# Minibinder mutations against a Thermoprotei cofactor biosynthesis protein

The binder covered an exposed strand on the target, a loop and helix on one side of it, and a partly hydrophobic patch near its beginning. The target was a dinitrogenase iron-molybdenum cofactor biosynthesis domain-containing protein from Thermoprotei, possibly a single domain of it. All structures and outcomes here came from model predictions, and none from experiment.

Target sequence: MSRYVRTLLPTYQPGGLKAKVYPHWRDSPTFTKVCLSKEGVRCVRSFKLASDELLVELIKREGVNYVIALSLSTRALELLTNLGVKVLTGKFSTVEEALRKFKEGKLFLLTLNKVRIGGLPLDP

Starting binder, 74 residues: QKKLRLFLSKAKNGIIIFYDSDEDPDDIDLGELLNEIIEAIQENSDELLDKRPKSFLIKFSDGTTIEFEPVKFQ

Predicted complex (target, then binder):
């Protein structure tokens, strides 16, 4: 069975494989979804969202496995991790460059581990 | 001013450990953190990241850790 993953990247308009990746996850004007298998790109979709609440809904609806971003806050990383989404970062300019680096092992998976003392929550 | 104290330690399995004694992990921009890691490594080896993938582990004074682990779509 071929591996199949659904990636989401923040992008400048109009999105797509040749779009530049937008530098900040939360403020992105569009998002580009790319489905990957060992045989290559299987889908490309672009989304324009009005609010952060719609972004979480999009991630769940579209079955996003990976977010690939140039930058995001620690709070965004925690939220995405809690949704079961793996977050990758690195150095790249366009969606296609980011995906090439993913295939080449040149991206980094971000893992956050927080210490909870006395059971107090770290995020309200 | 933000202060990042970095020291390279020879770690098993290719992990490079950095310490950040003064930064609140909740207020960090993760892209800026990666840039600081890359700059610190380039001061010591310009080709470190390109020749052999390495994990970076950032330890904060409150016990929080952030890890950058190289990954490949297989």

In the starting model, the binder's fourth strand paired with target L109 to N113. Its first helix and the preceding loop met target S71 to L77, while its tail reached target L36 and F102. Each mutant was built on the current lead and compared with it.

## E23V/L30M/E67I

Variant E23V/L30M/E67I behaved as an improved binder in the prediction and became the current lead. At binder position 30, in the first helix, methionine kept leucine's backbone hydrogen bond to target L72 and its packing on L72 and L77. It exchanged contact with target S73 for T74 and L110, so the longer, flexible side chain may have filled this hydrophobic site better. Binder I67 preserved the backbone bond to target T111, and position 23 made no steady contact either way. No single mutation could be credited.

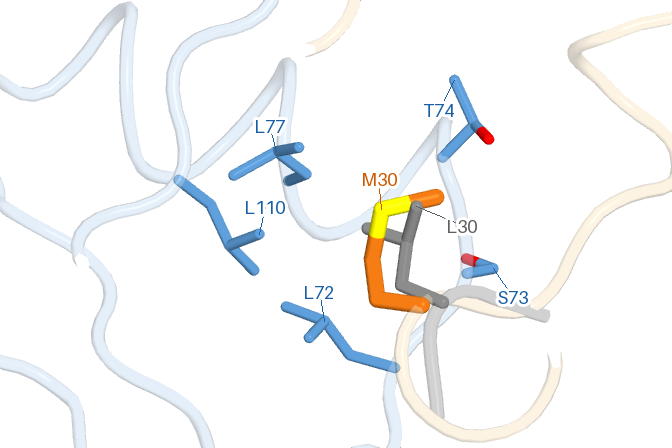
L30M beside target L72, T74, L77 and L110, with the old side chain gray, the new one orange and target residues blue. Only one of the repeated predictions is pictured each time, with dashes for its possible hydrogen bonds; the text goes by what most predictions agree on, which may be fewer bonds.

## D29T/K59R/I66V

The thing to know about D29T/K59R/I66V is that it left the predicted interaction about the same, so the current lead stayed. Binder T29 retained the hydrogen bond to target S71 and added packing on target L72. The shorter V66, in the pairing strand, only grazed target L112, and position 59 remained off the interface. Binder I28 lost its bonds to target T74 while binder D26 gained one, so gains and losses may have cancelled.

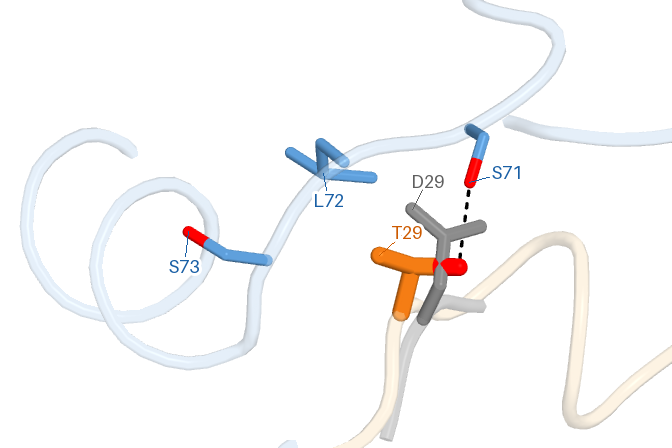
D29T with target S71, L72 and S73.

## T64D/K72S/F73L

T64D/K72S/F73L was likely a far poorer binder than the current lead. Binder D64 formed a salt bridge with target K114, but the pose shifted and binder D26 lost its own bridge to that lysine. In the tail, S72 gave up lysine's packing along target K103 to G105, whereas L73 still lay against target L36 and F102. Binder P25 and I28 also lost backbone bonds to target T74.

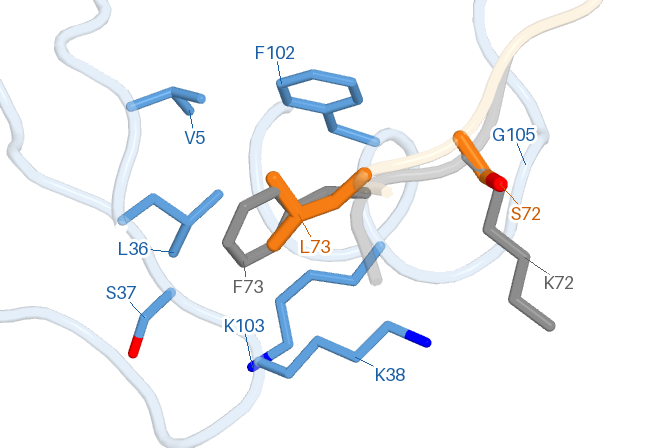
F73L and K72S near target L36, F102, K103 and G105.

## T64D/P70L/K72S

T64D/P70L/K72S probably left the binder holding the target far less tightly. Binder L70 added target K106 to proline's contact with F108. Otherwise the previous pattern recurred: D64 took over target K114, S72 made only glancing contact, and the shifted binder lost bonds to target T74. Because F73 was intact this time, suspicion fell on the shared T64D and K72S, without separating them.

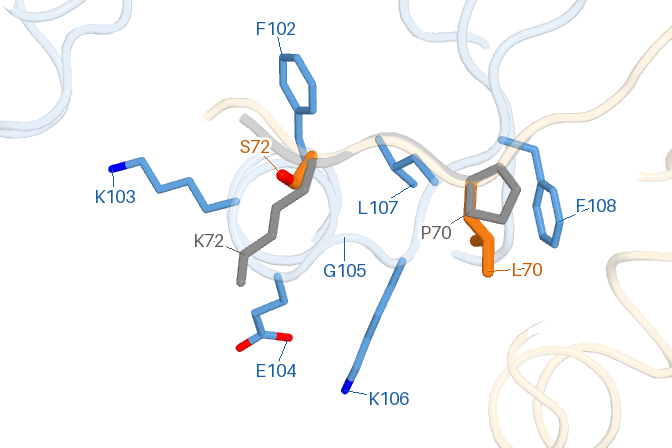
K72S and P70L along target F102 to F108.

## I67T/K72S/F73N

Variant I67T/K72S/F73N behaved as a severely compromised binder in the model. Binder T67 kept the backbone pairing with target T111, but the tail let go. S72 had no steady contact, and N73 lost phenylalanine's packing on target V5, L36 and F102 along with the backbone bond to F102. A small polar amide was presumably a poor match for that hydrophobic patch. The pose shifted again.

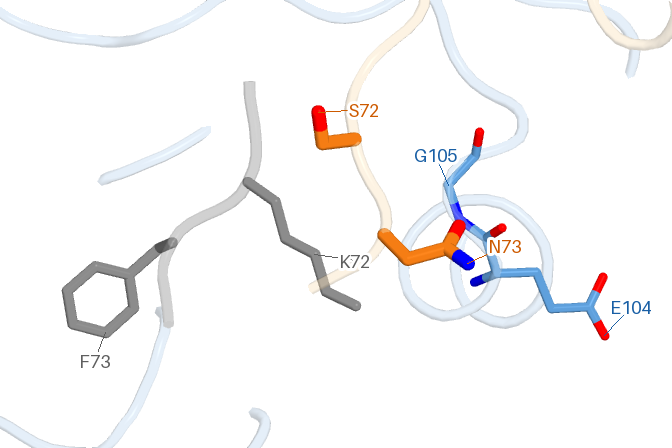
F73N and K72S near target E104 and G105, with the old binder laid onto the new pose.

## L34Y/T65S/F68V

The main point about L34Y/T65S/F68V is that it greatly weakened the predicted interaction. Binder L34, in the first helix, had packed on target G90 and F108. In a shifted pose, tyrosine instead hydrogen-bonded to the backbone of target L72, perhaps because its hydroxyl needed a polar partner. On the binder's strand, the smaller V68 no longer reached target T89, and S65 kept only the backbone bond to target N113.

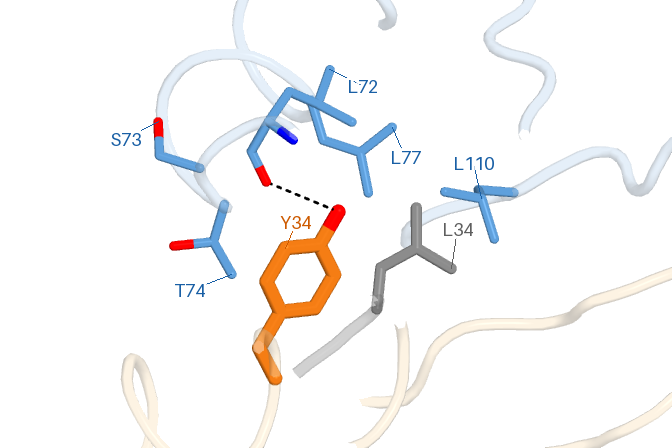
L34Y near target L72, S73 and T74, with the old binder laid onto the new pose.

## N35R/K54R/F73Y

With N35R/K54R/F73Y, predicted binding was far poorer than for the current lead. Binder Y73 retained most of phenylalanine's packing and added hydrogen bonds to the backbone of target R3 and L36. In the helix, binder R35 gave up asparagine's bond to target K91 and lay on target S71, while R54 made no steady contact. The pose shifted and bonds to target T74 were lost, so the extra bonds at the tail evidently did not compensate.

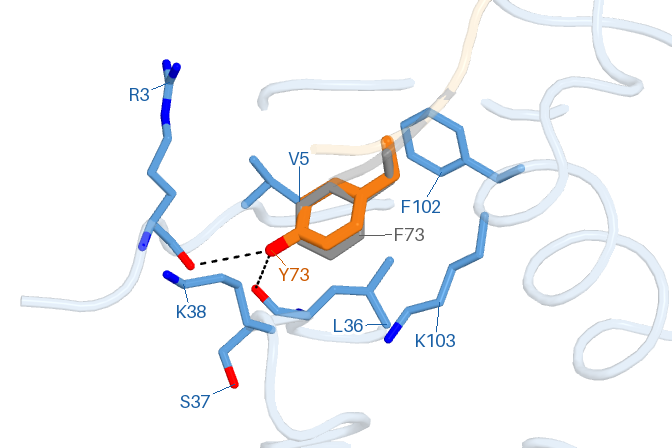
F73Y among target R3, V5, L36, F102 and K103.

## T64S/I66Y/E69W

T64S/I66Y/E69W probably made binding much looser. All three mutations lay in the binder's pairing strand, and the model adopted a different pose. Y66 moved from target L112 to L122, W69 packed on target N113 instead of pairing with L109, and S64 brushed target G118 and G119. The two large aromatics may not have fitted the original strand alignment.

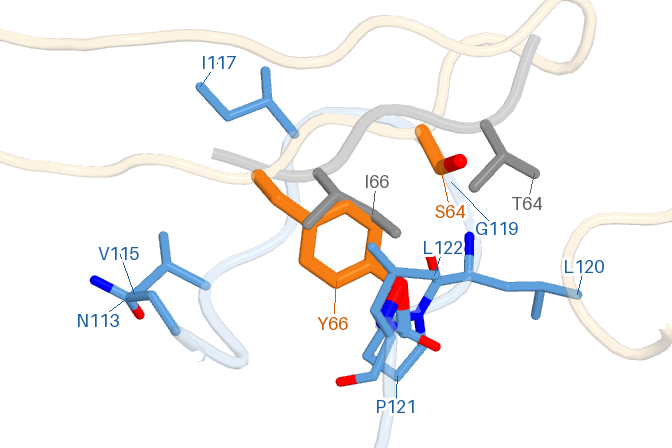
I66Y and T64S near target G119 to L122, with the old binder laid onto the new pose.

## L34F/P70E/K72E

Variant L34F/P70E/K72E was modelled as a weaker binder. Binder F34 kept leucine's contacts with target G90 and F108, and E70 still rested on target F108. Binder E72, however, lost the packing along target K103 to G105, possibly because it was shorter than lysine and brought a negative charge near target E104. Binder V71 also lost contact with target L88, and binder I28 a bond to target T74.

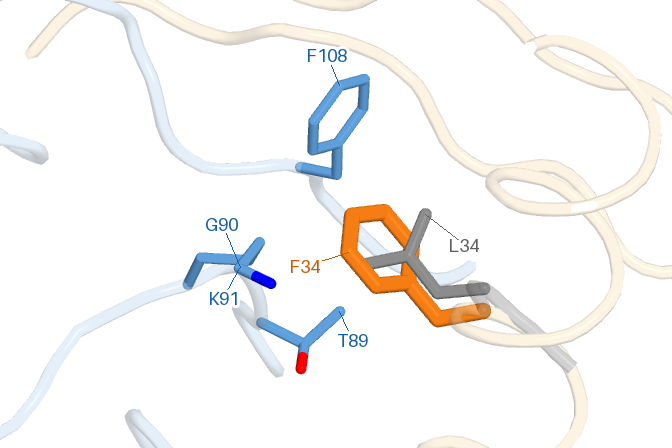
L34F beside target T89, G90, K91 and F108.

## I28T/T65L/I66N

What mattered about I28T/T65L/I66N was a large drop in predicted binding. Binder T28 lost the loop's backbone bonds to target T74, and binder D29 and M30 lost their hydrogen bonds as the pose shifted. L65 kept the backbone pairing with target N113 but lacked threonine's additional bond. N66 moved from target L112 to L110, setting a polar group against a leucine, which was probably unfavorable.

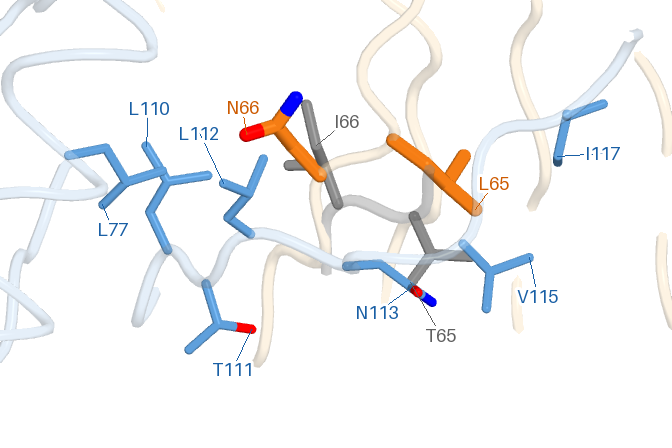
T65L and I66N near target L110, L112 and N113.

## G63V/E69I/F73Q

G63V/E69I/F73Q was likely a much poorer binder, and the model could not place it with confidence. In the current lead, binder G63 had skimmed target N113, E69 had paired with target L109, and F73 had packed on target L36 and F102. Glutamine may have suited that patch as badly as asparagine, but there were no reliable new contacts to show it.

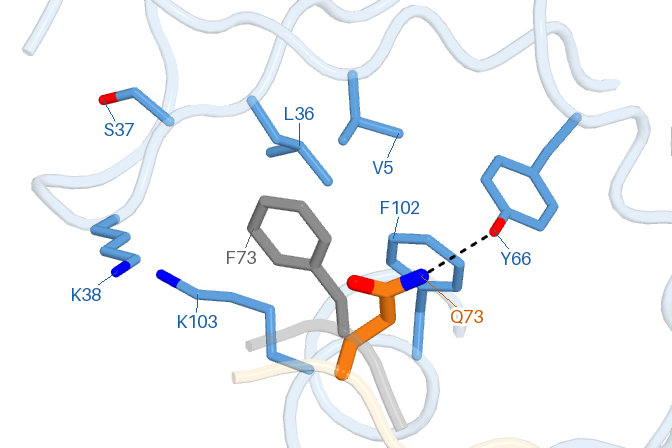
F73Q with target V5, L36, F102 and K103.

## D29W/T64N/V71I

D29W/T64N/V71I probably left the binder far more loosely attached. Binder W29 lost aspartate's hydrogen bond to target S71 and found no steady contact, while its neighbors I28 and M30 lost backbone bonds to target T74 and L72. The bulky ring may have disturbed this loop. Binder N64 gained a bond to the backbone of target V115, and I71 stayed on target L88 and L109, trading F102 for F108.

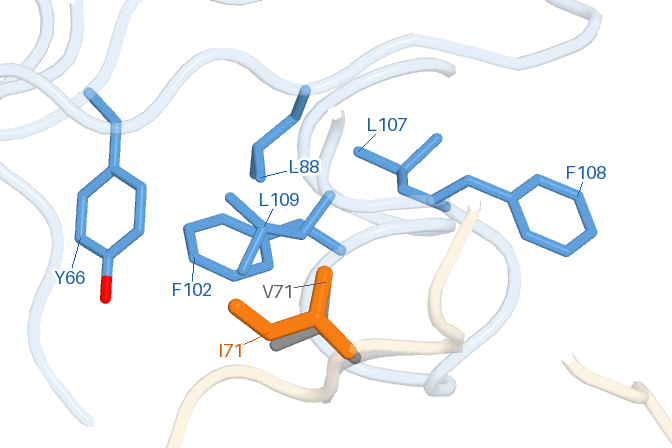
V71I among target L88, F102, L107, F108 and L109.

## D20A/L34F/F73L

Variant D20A/L34F/F73L behaved as a better binder in the prediction and became the current lead. Binder F34 presented a larger hydrophobic face to target G90 and F108. L73 touched fewer residues than phenylalanine but held target L36, F102 and K103, including the backbone bond to F102. Position 20 was off the interface. Elsewhere, binder V71 gained target F108 and binder N35 lost its bond to target K91.

These contacts did not clearly explain the gain. L34F and F73L had each appeared in a weaker mutant that also replaced binder K72, suggesting that their partner mutations caused those losses.

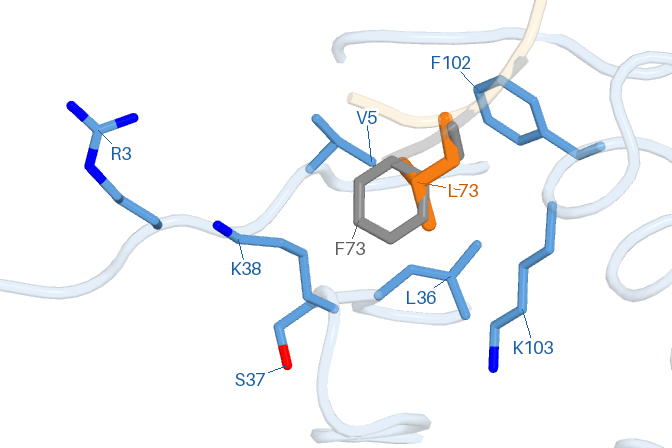
F73L beside target L36, F102 and K103.

## P25A/D26S/P70E

The notable thing about P25A/D26S/P70E was that it left predicted binding roughly unchanged, and it was not carried forward. Binder A25 kept the backbone bond to target T74, and E70 stayed on target F108. Binder S26 gave up the salt bridge to target K114 but also removed a negative charge near target E78, effects that may have offset each other. The tolerance of P70E here pointed further toward K72E in the earlier loss.

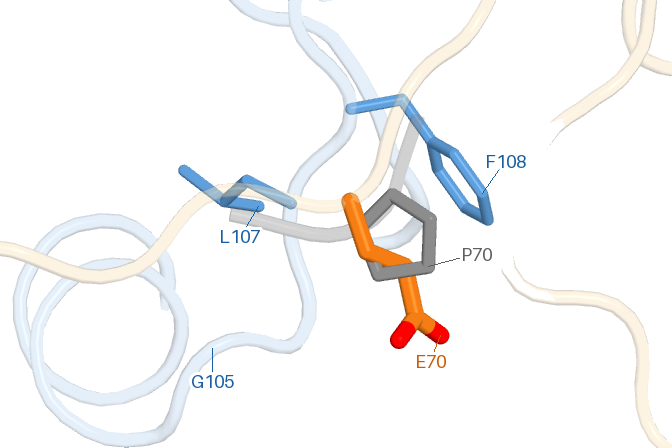
P70E next to target G105, L107 and F108.

## I28A/F34Y/E69I

I28A/F34Y/E69I likely bound far more poorly than the current lead. Binder A28 lost the bonds to target T74. Since these used the backbone, the isoleucine side chain may have helped hold the loop in place. Binder Y34 again left target G90 and F108 to bond with the backbone of target L72, while I69 preserved the pairing with target L109.

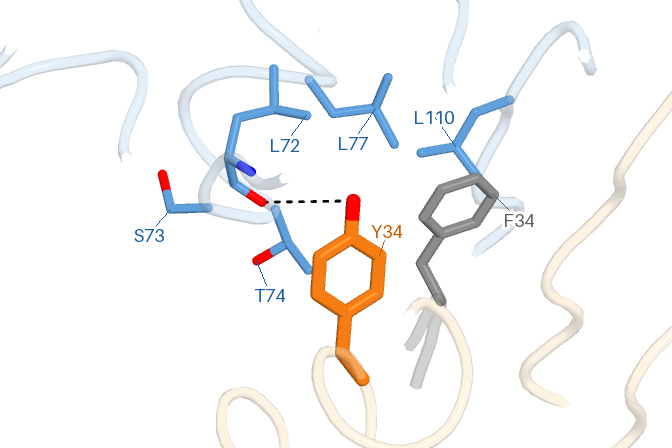
F34Y near target L72, S73 and T74, with the old binder laid onto the new pose.

## D26E/I28V/F68I

D26E/I28V/F68I probably left the binder gripping less tightly. Binder E26 added a salt bridge to target R75 alongside K114, though it remained near the like charge of target E78. V28 kept the bonds to target T74. Binder I68 held target F108 and L110 but, like valine earlier, lost T89, suggesting that this site preferred the reach of phenylalanine.

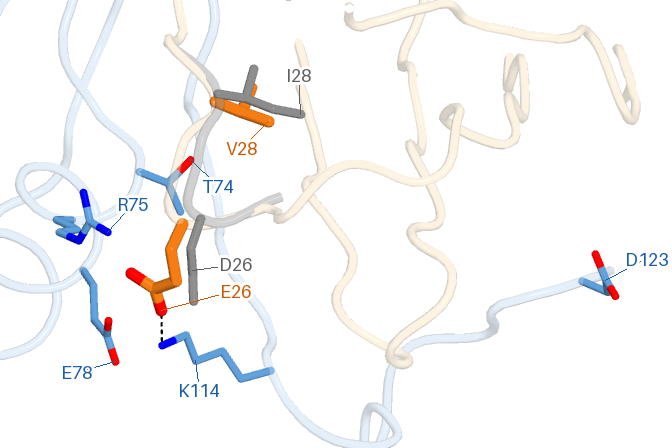
D26E and I28V near target T74, R75, E78 and K114.

## The final design and what the target wants

The best design combined E23V/L30M/E67I with D20A/L34F/F73L. It was predicted to bind far better than the start, with a confidently modelled interface.

Final sequence: QKKLRLFLSKAKNGIIIFYASDVDPDDIDMGELFNEIIEAIQENSDELLDKRPKSFLIKFSDGTTIIFEPVKLQ

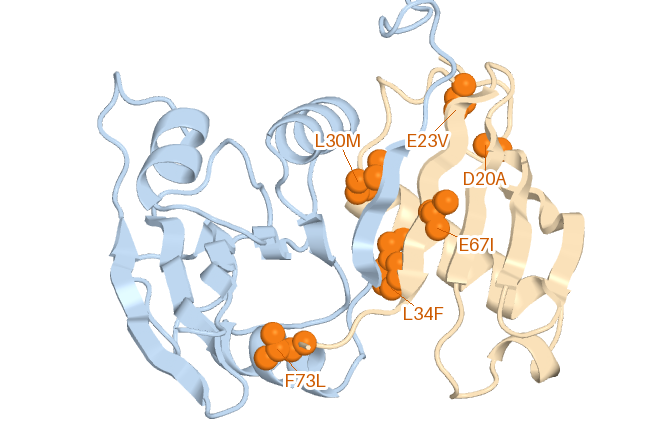
The final complex, with the target pale blue, the binder pale orange and side chains that differ from the start as orange spheres.

The predictions favored backbone pairing from binder positions 65, 67, 69 and 71 to target N113, T111, L109 and L107. Hydrophobic side chains surrounded that pairing: binder M30 on target L77 and L110, F34 and F68 on target F108, I66 on target L112, and V71 on target L88 and L109. In the binder's tail, they favored lysine at 72 and leucine or phenylalanine at 73. In the loop facing target S71 to T74, they favored a branched hydrophobic residue at 28 and a small hydrogen-bonding one at 29.

The changes to avoid, each inferred from combined mutations, were tyrosine at binder position 34, polar groups at 73, replacements for K72 or T64, smaller side chains at 68, tryptophan at 29, and paired aromatics at 66 and 69. New salt bridges and hydrogen bonds did not rescue predicted binding when the pose shifted.